The nanobody in this case covers a mixed surface on an ABM domain-containing protein from Burkholderiales. Helices supply much of it, strands and loop residues complete it, and nonpolar side chains lie alongside positively charged ones. All structures and effects on binding described here come from computational prediction, not from experiment.

Target sequence: MNITRINTFVAKDGMEKSLREFLVSIVPLVEQSQGCASCQLLQNQHKPNEFILIEAWDSVSAHKASLKNIPPEKFSVVAPMLANPPTGSYYAAQI

Starting nanobody: DVQLQASGGGSVQAGGSLRLSCVASQNTSIFLMLGWYRQVPGSQRERVALIVFDDTDYAGSVEGRFTISRDNAKNSIYLQMNNLKPEDSAVYYCRAIGTGDYWGQGTQVTVSS

Predicted structure:
Amino acid sequence: MNITRINTFVAKDGMEKSLREFLVSIVPLVEQSQGCASCQLLQNQHKPNEFILIEAWDSVSAHKASLKNIPPEKFSVVAPMLANPPTGSYYAAQI
Amino acid sequence: DVQLQASGGGSVQAGGSLRLSCVASQNTSIFLMLGWYRQVPGSQRERVALIVFDDTDYAGSVEGRFTISRDNAKNSIYLQMNNLKPEDSAVYYCRAIGTGDYWGQGTQVTVSS
Repeated sequence: MNITRINTFVAKDGMEKSLREFLVSIVPLVEQSQGCASCQLLQNQHKPNEFILIEAWDSVSAHKASLKNIPPEKFSVVAPMLANPPTGSYYAAQI
Repeated sequence: DVQLQASGGGSVQAGGSLRLSCVASQNTSIFLMLGWYRQVPGSQRERVALIVFDDTDYAGSVEGRFTISRDNAKNSIYLQMNNLKPEDSAVYYCRAIGTGDYWGQGTQVTVSS
């Protein structure tokens, strides 16, 4: 019942380093959440303002429950760095 | 600066339904986190339902009975509360976080047995 969550973050022009540093700080919070097996931060080599968090979870419910573990102030810190609201989807392994 | 106006509370018999509304003074698409919280006298304010980006999460005590939603065209977030129980009685507060962290003024929900 493992599920992969892929979240996409796009930095405003000039905010790429700030967003990267923010996301680096988030990875431990995600990894420590109950039901999280791993969390990897990636940057698009052709679009350096684009970042992906790839997260392995025991279930969709575990990922949703983890949302309450994010300190609310983190949203205010990251909001000015983003070109648009982050997006994400759940993916099930096919092989 | 953003103002949130909560409404829709009232008195209802157990088993009934209410729909809470929270209207923002700006388009709700600018917020990364939206939520409903509730507080009874003598207790800490507790999280009821969240929207983070586009994902939802619910407190276990309300899952399956309450539904949080947003309508960005109306600058609104909602809490549909079904099958209400006396223990759901509380003041309900909406919250929205973007560049700032904003709270509504609260709306009282009273559920009688």

Residues are numbered sequentially along each chain, without an antibody numbering scheme. At the outset, binder L32, M33, V52, F53 and I97 surround the target's helical F75. Binder D55 forms a salt bridge with R5 on a target strand, while binder R47 and D57 rest against the target's K68 and K64, respectively. Each round makes one or two replacements in the template, the best design so far, and is judged against it.

The first round changes T to S at position 56, in CDR2, and predicted affinity improves. Either side chain only grazes target K64, though binder L50 now rests on target L67. Losing a methyl group may let the loop settle differently, but the contacts offer no firm explanation. S56 enters the template.

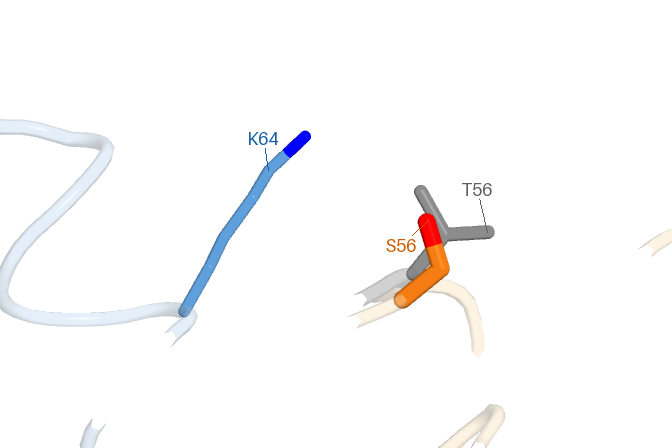
T to S at position 56 beside target K64, with the old side chain gray, the new one orange and target residues blue. Here and below, any dashes link polar atoms that lie close in one sampled model; only those that persist from model to model count as bonds in the text.

For this binder, F to D at position 53, also in CDR2, is predicted to hinder binding severely. The ring lies against target F9 and P86. The aspartate instead touches target L67 and pairs with target R5, while the pose shifts and binder D55 loses its own bridge to that arginine. The likely cost is nonpolar packing given up for a salt bridge that merely changes hands. F53 stays.

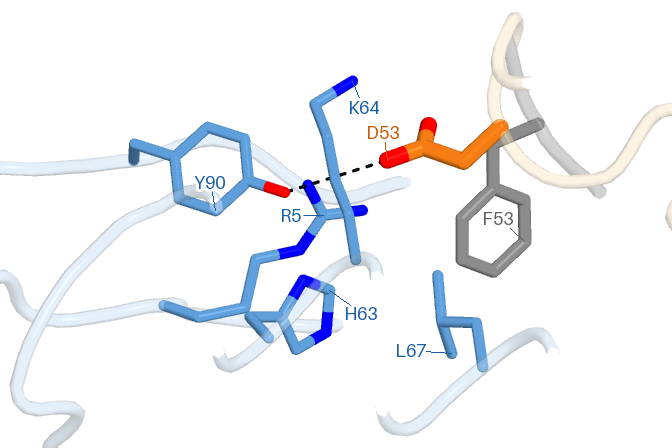
F to D at position 53 near target R5, H63, K64, L67 and Y90, with the old binder laid onto the new pose.

Relative to the template, L to F at position 50 with F to L at position 53 seems, in the prediction, to disfavor complex formation. Binder F50 reaches target K68 as well as L67, but binder R47 loses K68 and binder R95 loses target P72. Binder L53 keeps target P86 and makes a backbone hydrogen bond to target R5, yet no longer covers target F9. The pair is dropped, with neither member's share known.

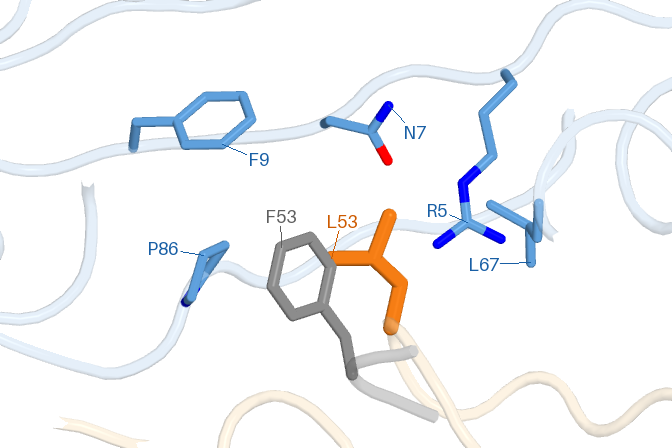
F to L at position 53 with target R5, N7, F9, L67 and P86.

Combining F to L at position 53 with T to Y at position 99, in CDR3, is estimated to diminish binding greatly. The leucine now only brushes target L67 and P86, and the bridge from binder D55 to target R5 disappears. The tyrosine keeps target P80 and hydrogen-bonds to target K12, but gives up target A79. That new bond apparently cannot offset the losses, and the template stands.

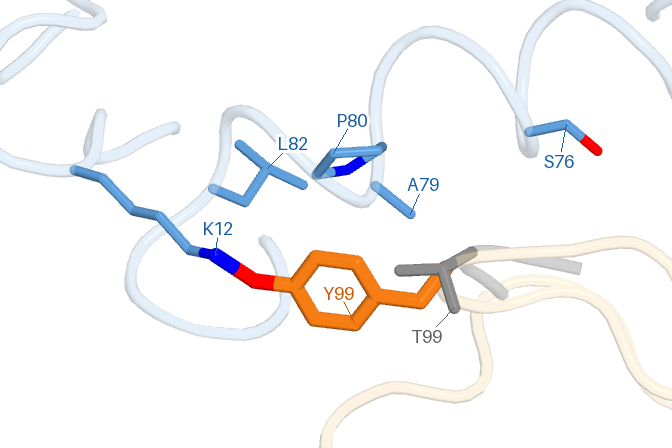
T to Y at position 99 with target K12, S76, A79, P80 and L82.

After L to Y at position 32, in CDR1, computed affinity falls sharply. Leucine fits against target F75, A79 and L82. Tyrosine hydrogen-bonds to the backbone of F75 and packs on that residue and on target P85 and P86, leaving A79 and L82. The pose shifts, and binder L50 and V52 both lose target L67. The longer, rigid side chain probably cannot be housed without moving the binder, and L32 remains.

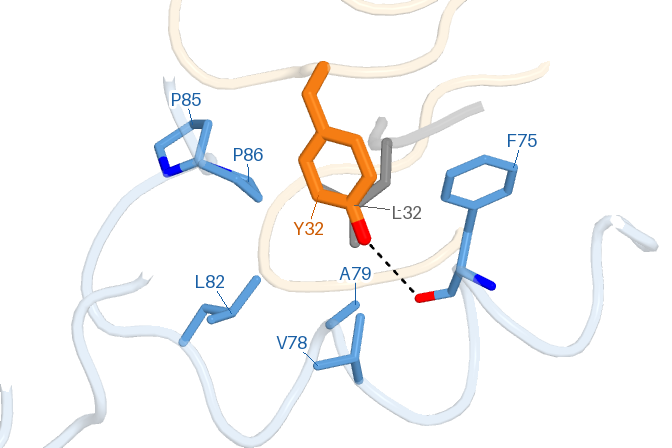
L to Y at position 32 with target F75, V78, A79, L82, P85 and P86.

Two CDR2 replacements, V to L at position 52 and D to S at position 57, are expected to hinder binding considerably. Leucine meets the same target residues as valine, L67 and F75, so its extra bulk finds no new partner. Serine only skims target K64, on which aspartate rests. Crowding at one site or lost contact at the other could be responsible, and neither replacement is kept.

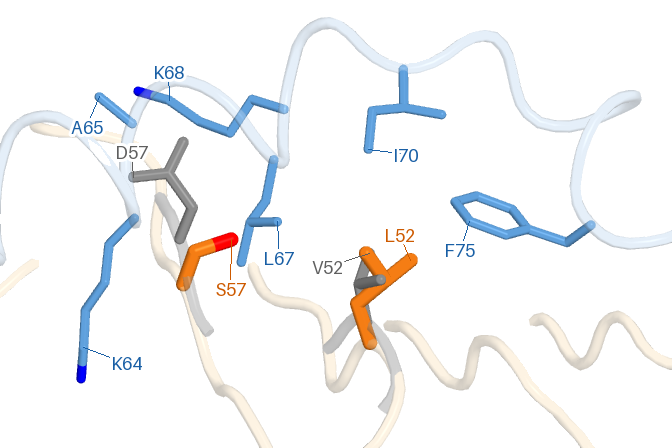
V to L at position 52 and D to S at position 57 with target K64, A65, L67, K68, I70 and F75.

In CDR3, G to H at position 98 with T to M at position 99 appears to strongly disfavor the modelled complex. Histidine packs on target A79, which glycine scarcely touches, but methionine loosens threonine's hold on target A79 and P80. Binder L50 also loses target L67. Larger side chains may sit poorly against this stretch of helix, and the template is unchanged.

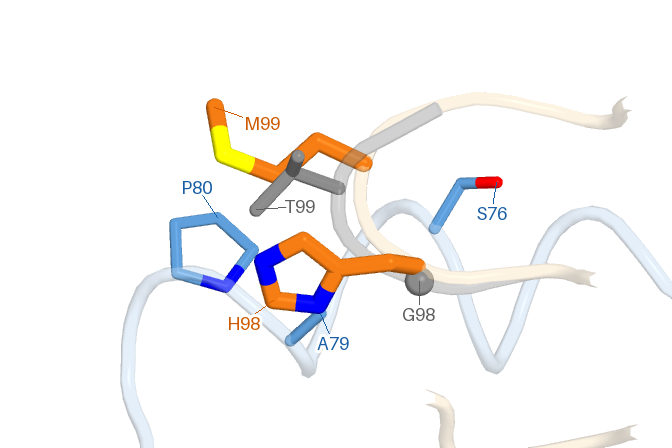
G to H at position 98 and T to M at position 99 with target S76, A79 and P80.

The next round pairs D to E at position 57 with I to A at position 97, and estimated binding diminishes. Glutamate extends the contact from target K64 to A65 and L67. Alanine, however, hardly reaches target P72 and F75, which isoleucine covers along with S76. The missing nonpolar bulk in CDR3 plausibly outweighs both that extension and a new backbone hydrogen bond between binder G98 and target S76. Both replacements are discarded.

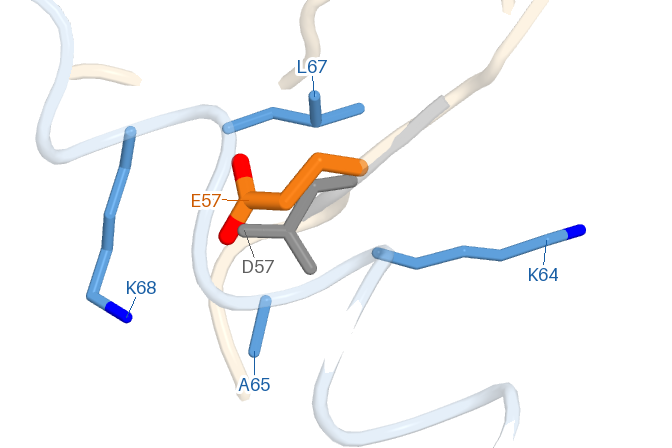
D to E at position 57 with target K64, A65, L67 and K68.

With M to F at position 33, in CDR1, and G to N at position 98, predicted affinity rises. Methionine touches target F75, whereas phenylalanine spans both F75 and P72. Asparagine, like glycine, only grazes the target. Aromatic rings pack well against proline, making binder F33 the likelier contributor, although the two are not tested apart. Both join the template.

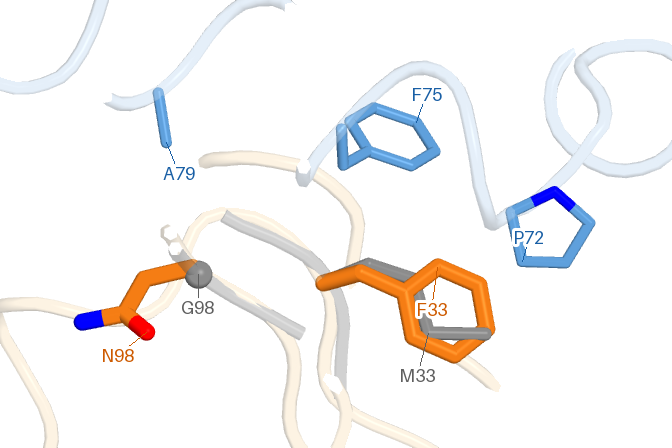
M to F at position 33 and G to N at position 98 with target P72, F75 and A79.

Changing F to T at position 33 and F to M at position 53 is predicted to hinder binding badly. No reliable placement of the binder emerges, so the new contacts are unknown. The two rings together cover target F9, P72, F75 and P86, and removing both presumably strips away too much packing. The template keeps them.

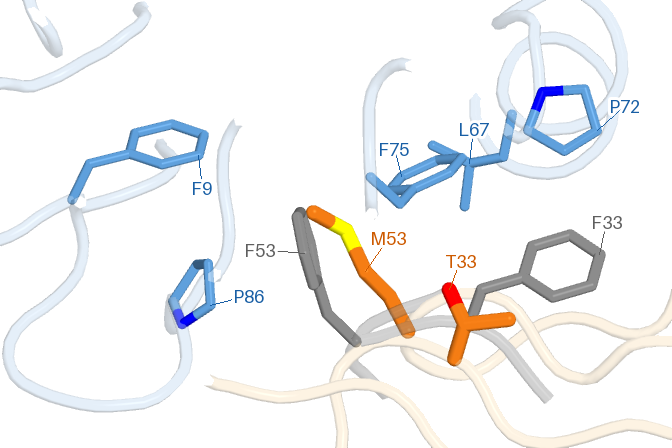
F to T at position 33 and F to M at position 53 with target F9, L67, P72, F75 and P86.

Against the template, S to P at position 56 with I to T at position 97 seems to heavily disfavor the computed complex. Again the binder's position is uncertain. Proline may constrain CDR2 where serine makes only glancing contact, while threonine is smaller and more polar than the isoleucine covering target P72, F75 and S76. Neither is adopted.

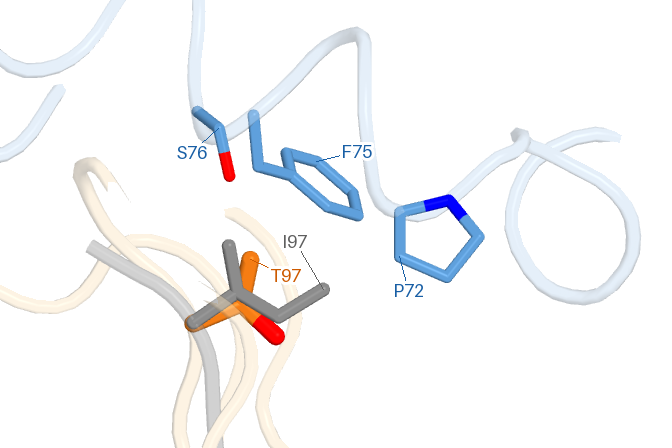
I to T at position 97 with target P72, F75 and S76.

Replacing I with E at position 97 and N with G at position 98 is estimated to diminish binding steeply. This design also lacks a dependable pose. Glycine occupies position 98 in earlier templates, so suspicion falls mainly on glutamate, which would bring a charge to the nonpolar surface of target P72 and F75. The template stays as it is.

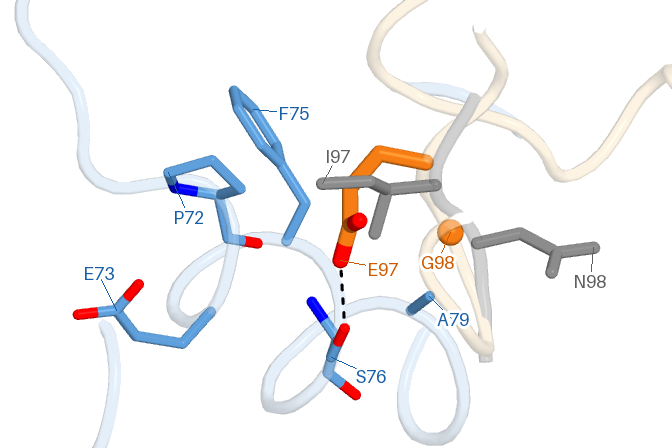
I to E at position 97 and N to G at position 98 with target P72, E73, F75, S76 and A79.

Following I to T at position 30, in CDR1, and D to N at position 57, modelled affinity improves. Position 30 has no steady contact in either form. Aspartate rests on target K64 and bridges to target K68, whereas asparagine hydrogen-bonds to the backbone of target K64 and A65 and packs on L67. Its amide can donate hydrogen bonds, which a carboxylate cannot. This may explain a gain despite the loss of that bridge, of a hydrogen bond from binder D55 to target Y90 and of some packing, though position 30 could act indirectly. Both replacements carry forward.

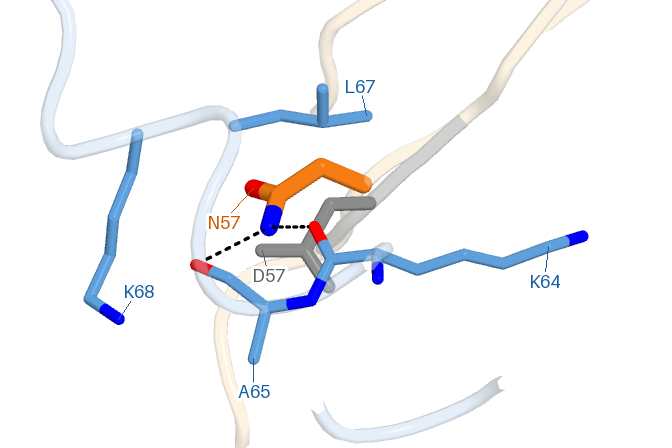
D to N at position 57 with target K64, A65, L67 and K68.

For this template, L to Y at position 32 with N to D at position 57 is expected to hinder binding markedly. Tyrosine again bonds to the backbone of target F75 and leaves A79 and L82 as the pose shifts. Binder F53 loses target F9 and F75, and aspartate trades the backbone bonds for contact with target K68. The result echoes the earlier tyrosine round, and the pair is rejected.

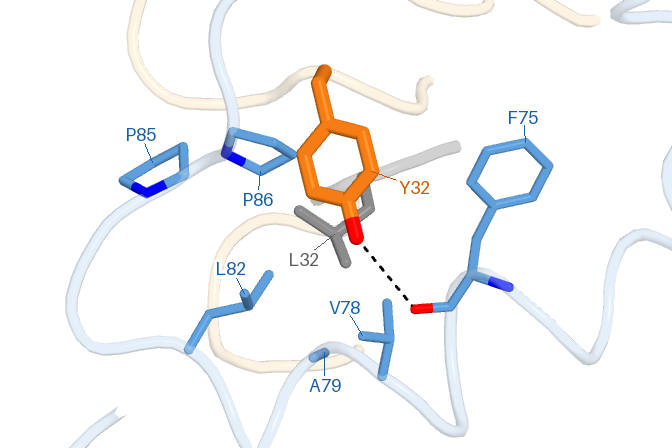
L to Y at position 32 with target F75, V78, A79, L82, P85 and P86.

Together, F to I at position 33 and N to H at position 98 seem to greatly disfavor the predicted complex. Isoleucine keeps target F75 but not P72, and histidine only brushes target A79. Binder N57 loses its backbone bonds and packing, which a new bridge from binder D54 to target R5 apparently fails to repay. The template is retained.

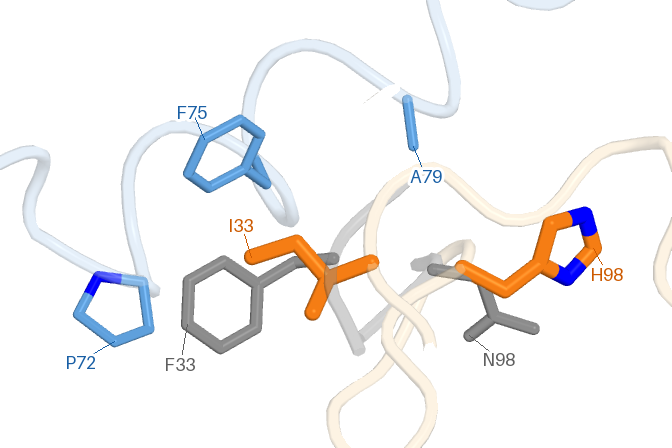
F to I at position 33 and N to H at position 98 with target P72, F75 and A79.

Changing L to V at position 32 and D to F at position 55, in CDR2, is estimated to diminish binding substantially. The shorter valine retains target F75 and A79 but misses L82 and P85. Phenylalanine packs on target H63, K64 and L67, and binder D54 takes over the bridge to target R5. Binder F33 also loses target P72, and binder N57 its bond to target A65. These scattered losses probably outweigh the new packing, and neither replacement is kept.

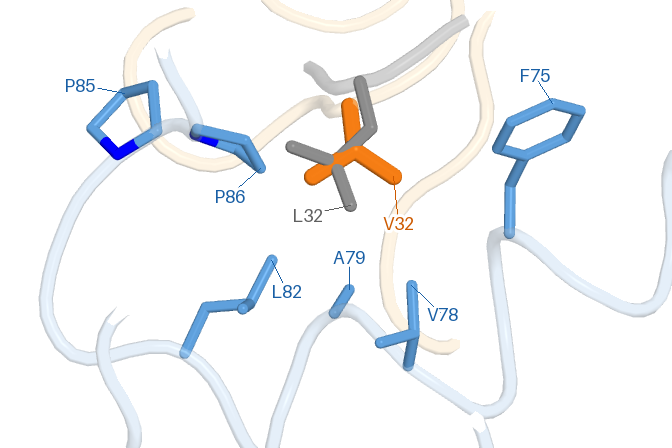
L to V at position 32 with target F75, V78, A79, L82, P85 and P86.

The best design is therefore the template from round thirteen, which carries T30, F33, S56, N57 and N98. It has a confidently modelled interface and is predicted to bind far better than the starting nanobody.

Final nanobody: DVQLQASGGGSVQAGGSLRLSCVASQNTSTFLFLGWYRQVPGSQRERVALIVFDDSNYAGSVEGRFTISRDNAKNSIYLQMNNLKPEDSAVYYCRAINTGDYWGQGTQVTVSS

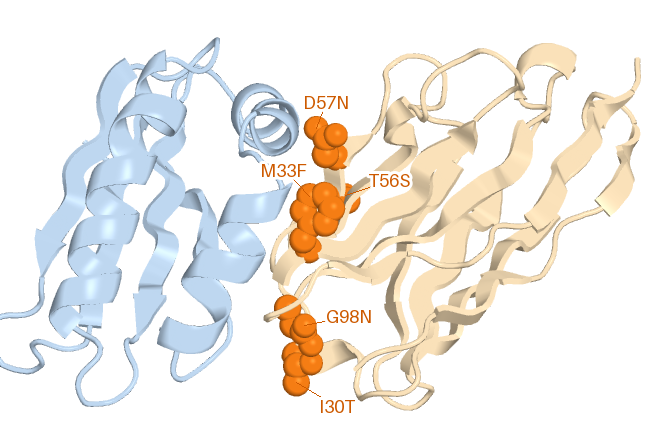
The final complex, with the target pale blue, the binder pale orange and side chains that differ from the start as orange spheres.

The predictions favor a close-fitting nonpolar cluster around target F75. On the binder, this means leucine at 32 reaching target A79, L82 and P85, phenylalanine at 33 and isoleucine at 97 covering target P72, valine at 52 against target L67, and phenylalanine at 53 on target F9 and P86. At the edges they favor aspartate at 55 facing target R5, serine at 56, a neutral amide at 57 for the target's backbone, and compact residues at 98 and 99. Many of these preferences rest on paired replacements and remain tentative. The predictions argue against shrinking or charging the nonpolar cluster, placing tyrosine at 32, or accepting a new polar contact at the expense of established packing.